# Editing a nanobody against a RelE/ParE family toxin

The target was a RelE/ParE family toxin from a type II toxin-antitoxin system of Pseudomonadota.

Target sequence: MPHPFRINIAPLAEWTLKDIESFKSATIGAKLAAEFVDQLFLDSLAAISEDPTRYRFNHHLSQRGLSVRERLDPDSEYRMLCEFDGETIQVLMFCSMKQDFDTTLYRYQILK

The site combined the target's N-terminal loop and strand, including Pro4, Arg6 and Ile7, with a helical surface where hydrophobic Phe41, Leu42 and Leu45 lay beside acidic Asp38.

Starting nanobody: EVQLVESGGGLVQAGGSLRLSCVASGITLSDRPIAWYRQPPGNERDWVATIFRDVTVYADSVKGRFTVSRDNAKNTLYLQMNSLEPEDTATYYCWDYREAIWGQGTLVTVSS

Predicted starting complex, target first:
Amino acid sequence: MPHPFRINIAPLAEWTLKDIESFKSATIGAKLAAEFVDQLFLDSLAAISEDPTRYRFNHHLSQRGLSVRERLDPDSEYRMLCEFDGETIQVLMFCSMKQDFDTTLYRYQILK
Amino acid sequence: EVQLVESGGGLVQAGGSLRLSCVASGITLSDRPIAWYRQPPGNERDWVATIFRDVTVYADSVKGRFTVSRDNAKNTLYLQMNSLEPEDTATYYCWDYREAIWGQGTLVTVSS
Repeated sequence: MPHPFRINIAPLAEWTLKDIESFKSATIGAKLAAEFVDQLFLDSLAAISEDPTRYRFNHHLSQRGLSVRERLDPDSEYRMLCEFDGETIQVLMFCSMKQDFDTTLYRYQILK
Repeated sequence: EVQLVESGGGLVQAGGSLRLSCVASGITLSDRPIAWYRQPPGNERDWVATIFRDVTVYADSVKGRFTVSRDNAKNTLYLQMNSLEPEDTATYYCWDYREAIWGQGTLVTVSS
């Protein structure tokens, strides 16, 4: 199996990382917030790049016919949503592990 | 044309140190995730470390012994390898996730 795969970072993924950073900045300051989101991003990239097929499909999105995988990061309490077509990993968005299905689907669909 | 050129490999005794370089052209290393990988003789490529902005994540096998750094003015990525072991013998590559390109590699041989 060839590794690593090409990674495309969707605009929504960049937007949601900036949104998380802005949210964290209010409590831990700009420097620590930037480090927080960079760590989340790099941990997610390292994990998904090794083998994207290890990460299960999001249950609720699968019921809607969408093949979107998720990687949970319990330490940060955030998740990454991505797609994988066998050659390219599409990093779609980052969101709280507490974010409900309707919110996740709404953001995915309006920014696709 | 995007190119990554690794250098600094060589023969070193176990316990020794070596610093590898990866010079990039056609891309700016500071605005994207870049990784070090290695390919031991007769084996597949293994992830070593990834850097993005001010955050670096490491494979467990190299934590505490290897350090990644970047010189933005020279558009160059470094891998400082300390406390080298025979198991570190490999061709070392840098990898740009966005362009999906490898460098030519630089061979490190660690003798016992």

Numbering is sequential along each chain, not by an antibody scheme, and all edits were to the nanobody. Every structure and outcome below is a model's prediction, plausible but untested by experiment.

## Trial 1

Four edits came together: phenylalanine 52 to histidine, valine 57 to serine, tyrosine 97 to asparagine and glutamate 99 to glycine. Phe52 had touched target Phe41 and Leu42, Val57 target Leu42, and Tyr97 target Ile7, while Glu99 grazed target Arg6.

The set was predicted to be harmful and was discarded. The nanobody could not be placed reliably, perhaps because three hydrophobic contacts were weakened at once.

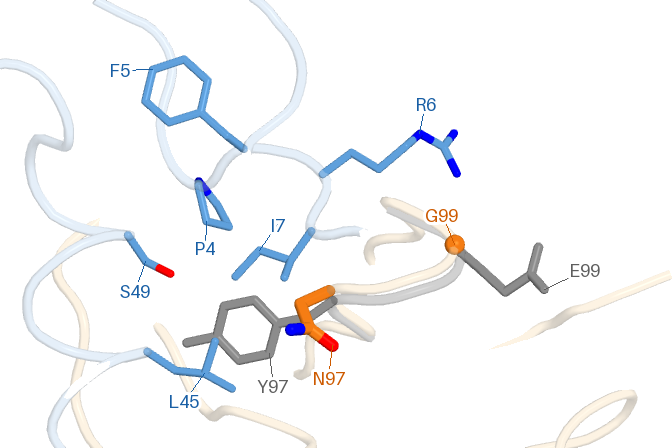
Asn97 and Gly99 are overlaid on the earlier pose near target Arg6, Ile7 and Leu45, with old side chains gray, new ones orange and target residues blue. The close-ups each come from a single predicted structure, whose polar contacts are dashed; some don't hold up in repeat predictions, and the text doesn't count them.

## Trial 2

Editing arginine 98 to asparagine replaced a CDR3 residue that formed a salt bridge with target Glu14 and a backbone hydrogen bond to target Arg6.

Predicted to be very helpful, the edit entered the parent sequence, the best design so far. Asn98 only brushed target Arg6 and Ile7, so the contacts did not explain the gain, but the salt bridge appeared dispensable.

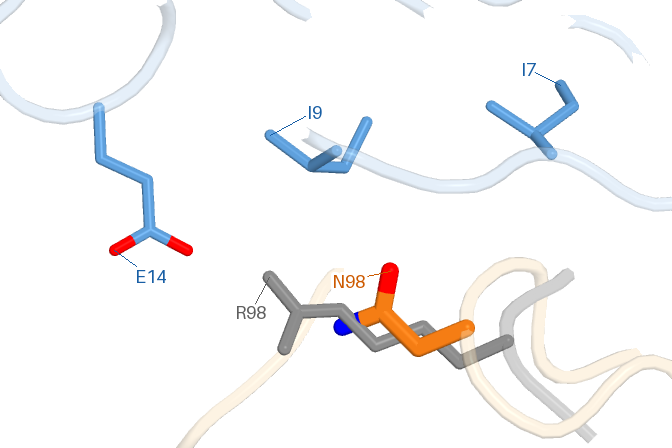
Arginine 98 to asparagine is shown with target Ile7, Ile9 and Glu14.

## Trial 3

In CDR2, phenylalanine 52 to tryptophan enlarged a ring that rested against target Asp38, Phe41 and Leu42.

This was predicted to be harmful, and Phe52 stayed. Trp52 kept those contacts and added a hydrogen bond to target Asp38, which suggested that its bulk cost more than the bond repaid.

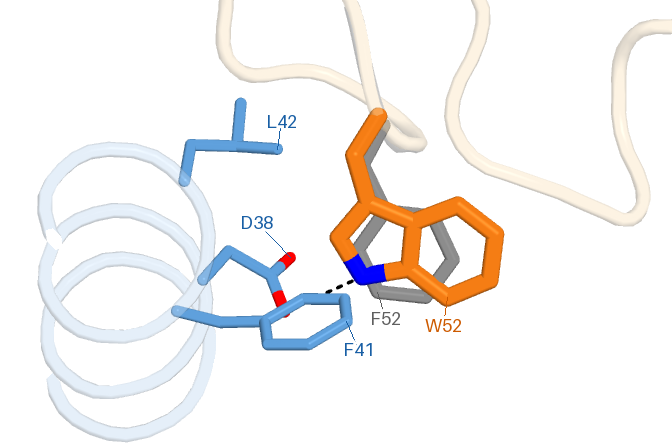
Phenylalanine 52 to tryptophan is shown with target Asp38, Phe41 and Leu42.

## Trial 4

This trial combined isoleucine 51 to leucine, phenylalanine 52 to tryptophan, valine 57 to lysine and tyrosine 97 to phenylalanine. Phe52 and Val57 had leaned on target Leu42, which Ile51 grazed, and Tyr97 had met target Ile7 and Leu45.

The combination was predicted to be harmful and was dropped. Lys57 gained a salt bridge with target Asp43, but Leu51 and Trp52 lost target Leu42, Phe97 lost target Leu45, and unedited Val55 lost target Gln39. Poorer packing may have outweighed the new charge pair.

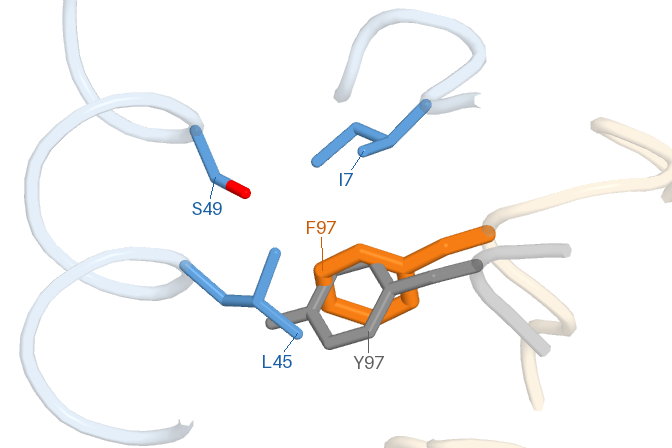
Tyrosine 97 to phenylalanine is shown with target Ile7, Leu45 and Ser49.

## Trial 5

CDR2 received valine 55 to serine and valine 57 to isoleucine. Val55 had lain against target Glu35, Asp38, Gln39 and Leu42, and Val57 against target Leu42.

The pair was predicted to be helpful and joined the parent sequence. Ser55 hydrogen-bonded to target Asp38, against which binder Arg53 now also packed, and Ile57 kept target Leu42. A small hydroxyl plausibly suited this acidic patch better than valine, although neither edit was tested alone.

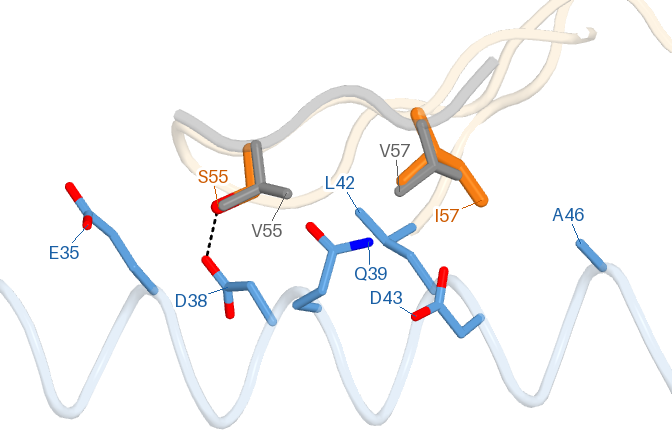
Valine 55 to serine and valine 57 to isoleucine are shown with target Asp38 and Leu42.

## Trial 6

The edits were isoleucine 34 to leucine, aspartate 54 to serine, threonine 56 to alanine and asparagine 98 to glutamate. Ile34, in CDR1, had no lasting target contact, Asp54 skimmed target Asp38, and Thr56 skimmed target Leu42. Asn98 by now made a backbone hydrogen bond to target Arg6.

Together they were predicted to be helpful, and all were kept. Their own contacts were unchanged, while binder Pro33 moved from target Leu45 to Ile9. Removing a negative charge near target Asp38 may have eased repulsion, but no single edit could be credited.

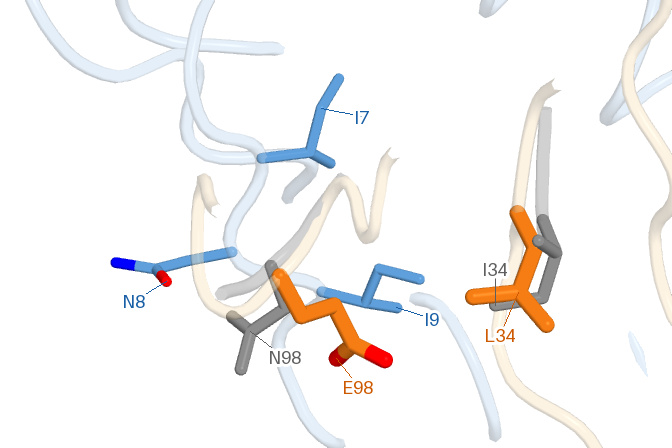
Asparagine 98 to glutamate and isoleucine 34 to leucine are shown with target Ile7, Asn8 and Ile9.

## Trial 7

Phenylalanine 52 to methionine was paired with alanine 100 to aspartate. Phe52 had covered target Asp38, Phe41 and Leu42, and Ala100 in CDR3 had touched target Arg6.

The pair was rejected, having been predicted to be very harmful. Both new residues kept the same partners, leaving the cause unclear. Losing a rigid ring or partly burying a charge could each have been costly.

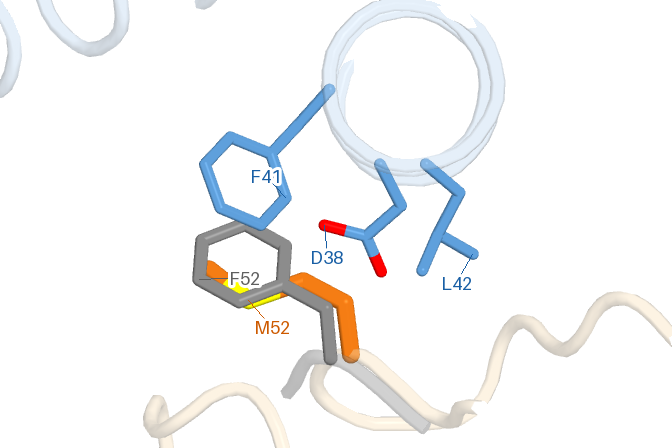
Phenylalanine 52 to methionine is shown with target Asp38, Phe41 and Leu42.

## Trial 8

Threonine 50 to serine accompanied tyrosine 97 to isoleucine. Thr50 had contacted target Leu42, while Tyr97 lay against target Ile7 and Leu45 and shared a backbone hydrogen bond with that isoleucine.

These edits were predicted to be harmful, so the parent sequence stood. Ser50 scarcely reached target Leu42. Ile97 kept its packing, but the backbone bonds to target Ile7 and Arg6 vanished, binder Pro33 left target Ile9, and binder Glu98 approached the like-charged target Glu14. CDR3 had probably slipped along the target strand.

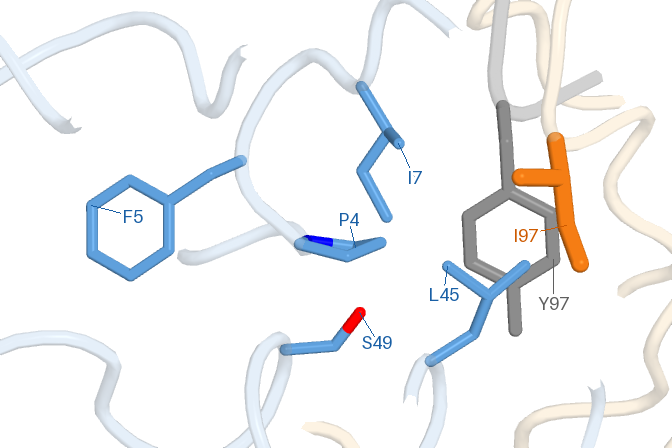
Tyrosine 97 to isoleucine is shown with target Phe5, Ile7 and Leu45.

## Trial 9

Serine 55 to isoleucine replaced the small residue that hydrogen-bonded to target Asp38.

The edit was predicted to be harmful and was not kept. Ile55 touched target Glu35, Asp38, Gln39 and Leu42 without that bond, and binder Arg53 lost its links to target Glu21 and Ala34. Wider contact apparently could not replace specific polar bonds.

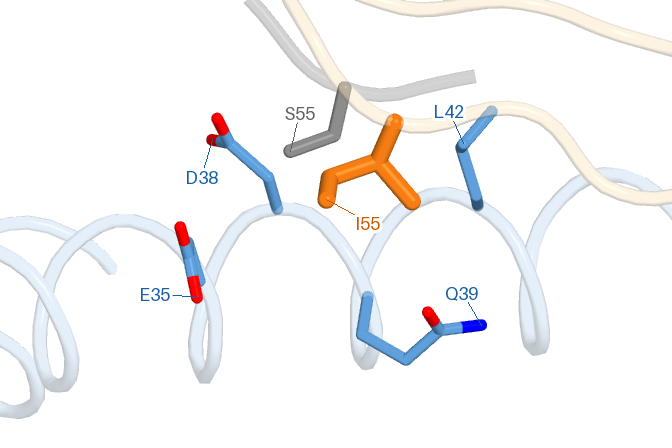
Serine 55 to isoleucine is shown with target Glu35, Asp38, Gln39 and Leu42.

## Trial 10

Phenylalanine 52 to histidine, now alone, altered the ring facing target Asp38, Phe41 and Leu42.

Histidine was predicted to be harmful, and phenylalanine remained. His52 retained target Phe41 and Leu42 but lost Asp38. A smaller, more polar ring probably covered the hydrophobic patch less well.

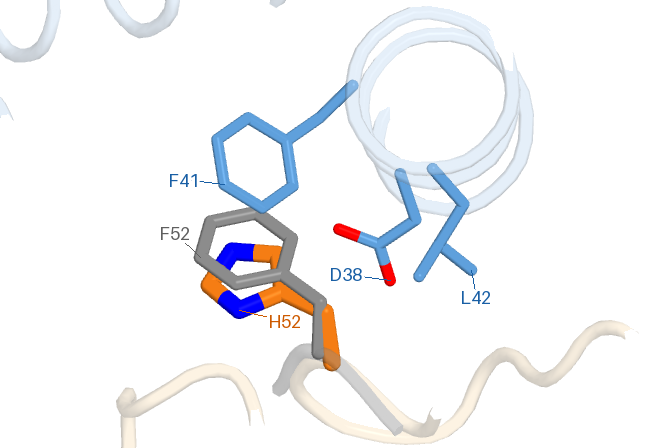
Phenylalanine 52 to histidine is shown with target Asp38, Phe41 and Leu42.

## Trial 11

Serine 55 to arginine put a long, positive side chain where serine had bonded to target Asp38.

Predicted to be very harmful, it was discarded. Arg55 touched target Glu35 and Asp38 and hydrogen-bonded to target Gln39, yet formed no salt bridge. Binder Arg53 lost its bond to the backbone of target Ala34, suggesting that a large neighbor disturbed it.

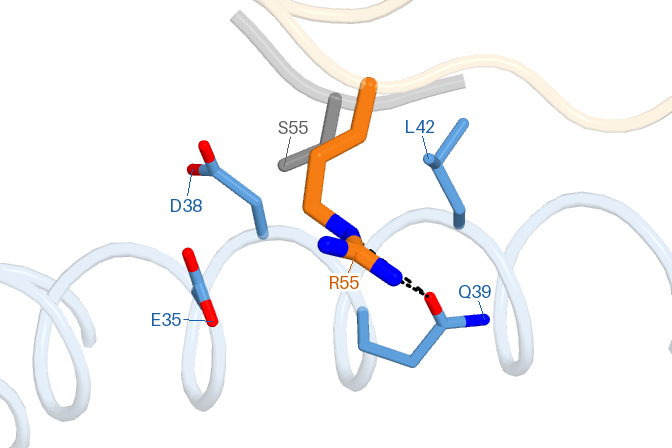
Serine 55 to arginine is shown with target Glu35, Asp38 and Gln39.

## Trial 12

Isoleucine 51 to valine came with isoleucine 57 to tryptophan. Ile57 had pressed on target Leu42, which Ile51 only grazed.

The parent sequence was retained because the pair was predicted to be very harmful. Val51 had no stable target contact, and Trp57 reached target Asp43 as well as Leu42. The large ring may have fitted poorly there, though valine could also have altered the nanobody's internal packing.

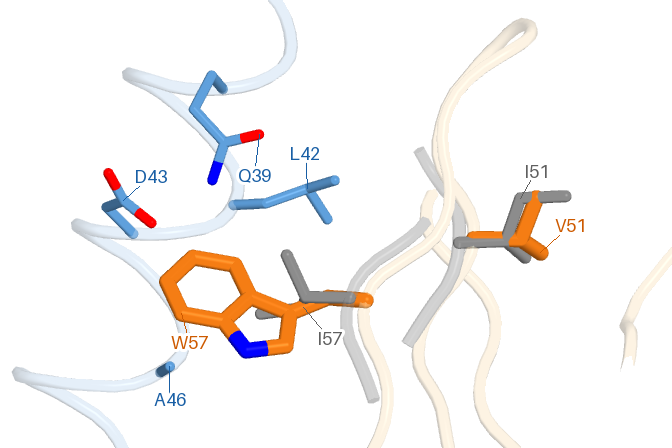
Isoleucine 57 to tryptophan and isoleucine 51 to valine are shown with target Leu42 and Asp43.

## Trial 13

Alanine 56 to valine enlarged a CDR2 residue in glancing contact with target Leu42.

This edit was predicted to be helpful and was carried forward. Val56 touched the same leucine just as lightly, so the contacts offered no explanation. It may have steadied the loop between binder Ser55 and Ile57.

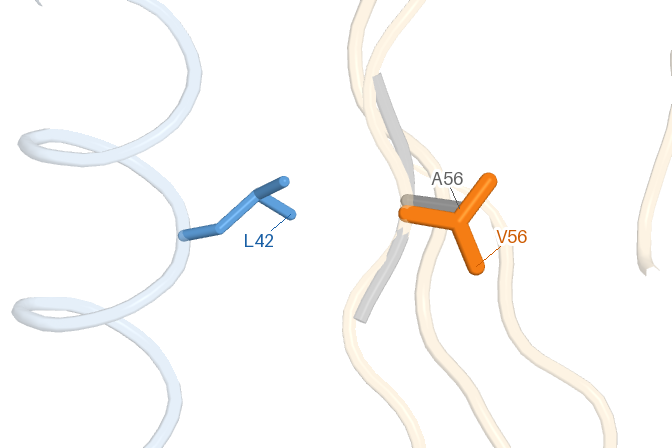
Alanine 56 to valine is shown with target Leu42.

## Trial 14

The edits were proline 33 to isoleucine, arginine 53 to aspartate, serine 55 to isoleucine and tyrosine 97 to threonine. Pro33 had touched target Ile9 and Phe41, and Tyr97 target Ile7 and Leu45. Arg53 had bonded to target Glu21, Ala34 and Asp38, sharing the last with Ser55.

The set was predicted to be very harmful and was dropped. No dependable binding arrangement emerged. Charge reversal beside two target acids was a plausible cause, though any of the edits could have contributed.

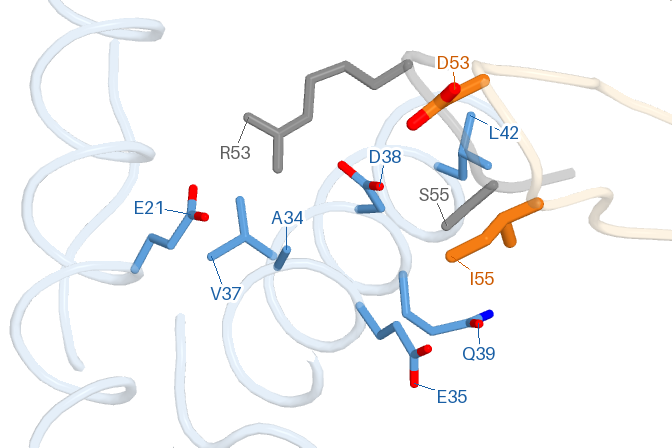
Serine 55 to isoleucine and arginine 53 to aspartate are shown with target Glu21, Ala34 and Asp38.

## Trial 15

Arginine 53 to proline replaced the CDR2 residue that formed salt bridges with target Glu21 and Asp38 and hydrogen-bonded to the backbone of target Ala34.

Proline was predicted to be very harmful, and Arg53 stayed. The nanobody's position became uncertain, probably because proline could supply none of those bonds and might also distort the loop.

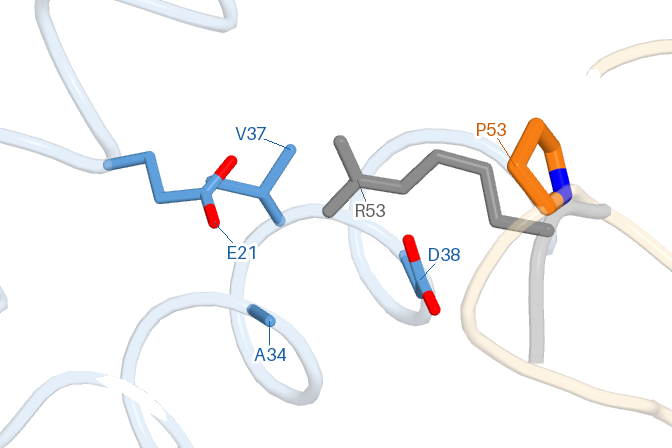
Arginine 53 to proline is overlaid on the earlier pose with target Glu21, Ala34, Val37 and Asp38.

## Trial 16

Tyrosine 97 to lysine changed the CDR3 residue that paired with the backbone of target Ile7 and rested on target Ile7 and Leu45.

This was predicted to be very harmful and was rejected. The complex could not be modelled with confidence. A flexible, charged chain was presumably a poor substitute for a ring on this hydrophobic surface.

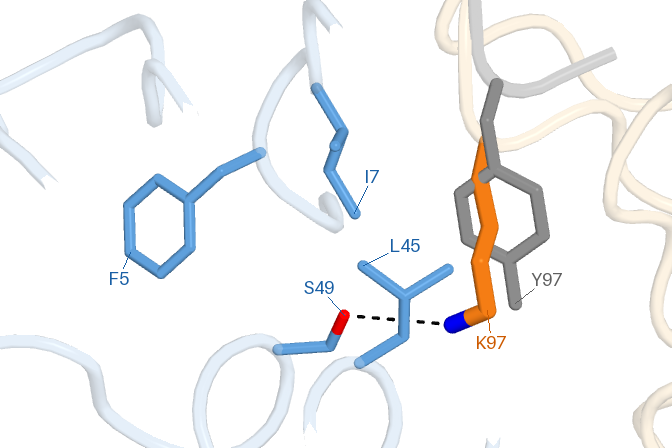
Tyrosine 97 to lysine is shown with target Phe5, Ile7 and Leu45.

## The final design and what the target favored

The best design came from trial 13: EVQLVESGGGLVQAGGSLRLSCVASGITLSDRPLAWYRQPPGNERDWVATIFRSSVIYADSVKGRFTVSRDNAKNTLYLQMNSLEPEDTATYYCWDYEEAIWGQGTLVTVSS

It differed from the start by Leu34, Ser54, Ser55, Val56, Ile57 and Glu98. Together these edits were predicted to be very helpful, and the interface was confidently modelled.

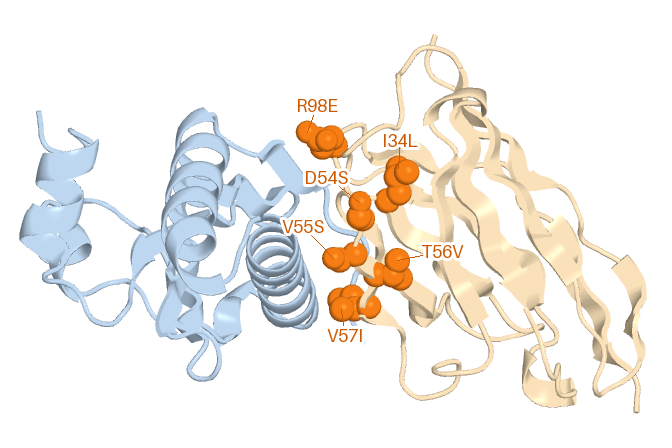
The final complex is shown with the target pale blue, the binder pale orange and side chains differing from the start as orange spheres.

On the target's hydrophobic surface, the predictions favored binder Phe52 over target Phe41 and Leu42, a medium aliphatic residue at binder position 57, and binder Tyr97 paired with the target strand at Ile7. Binder Pro33 covered target Ile9 and Phe41, while binder Tyr37, Trp95 and Trp102, never edited, surrounded target Pro4. At the acidic patch around target Asp38, they favored binder Arg53 supported by a small, polar Ser55. At the nanobody's periphery, valine was preferred to alanine at 56, and asparagine or glutamate to arginine at 98.

The predictions argued against replacing binder Phe52 or Arg53, adding bulk at 55 and possibly 57, or removing the ring at 97. An extra hydrogen bond or salt bridge was not enough to make an edit favorable.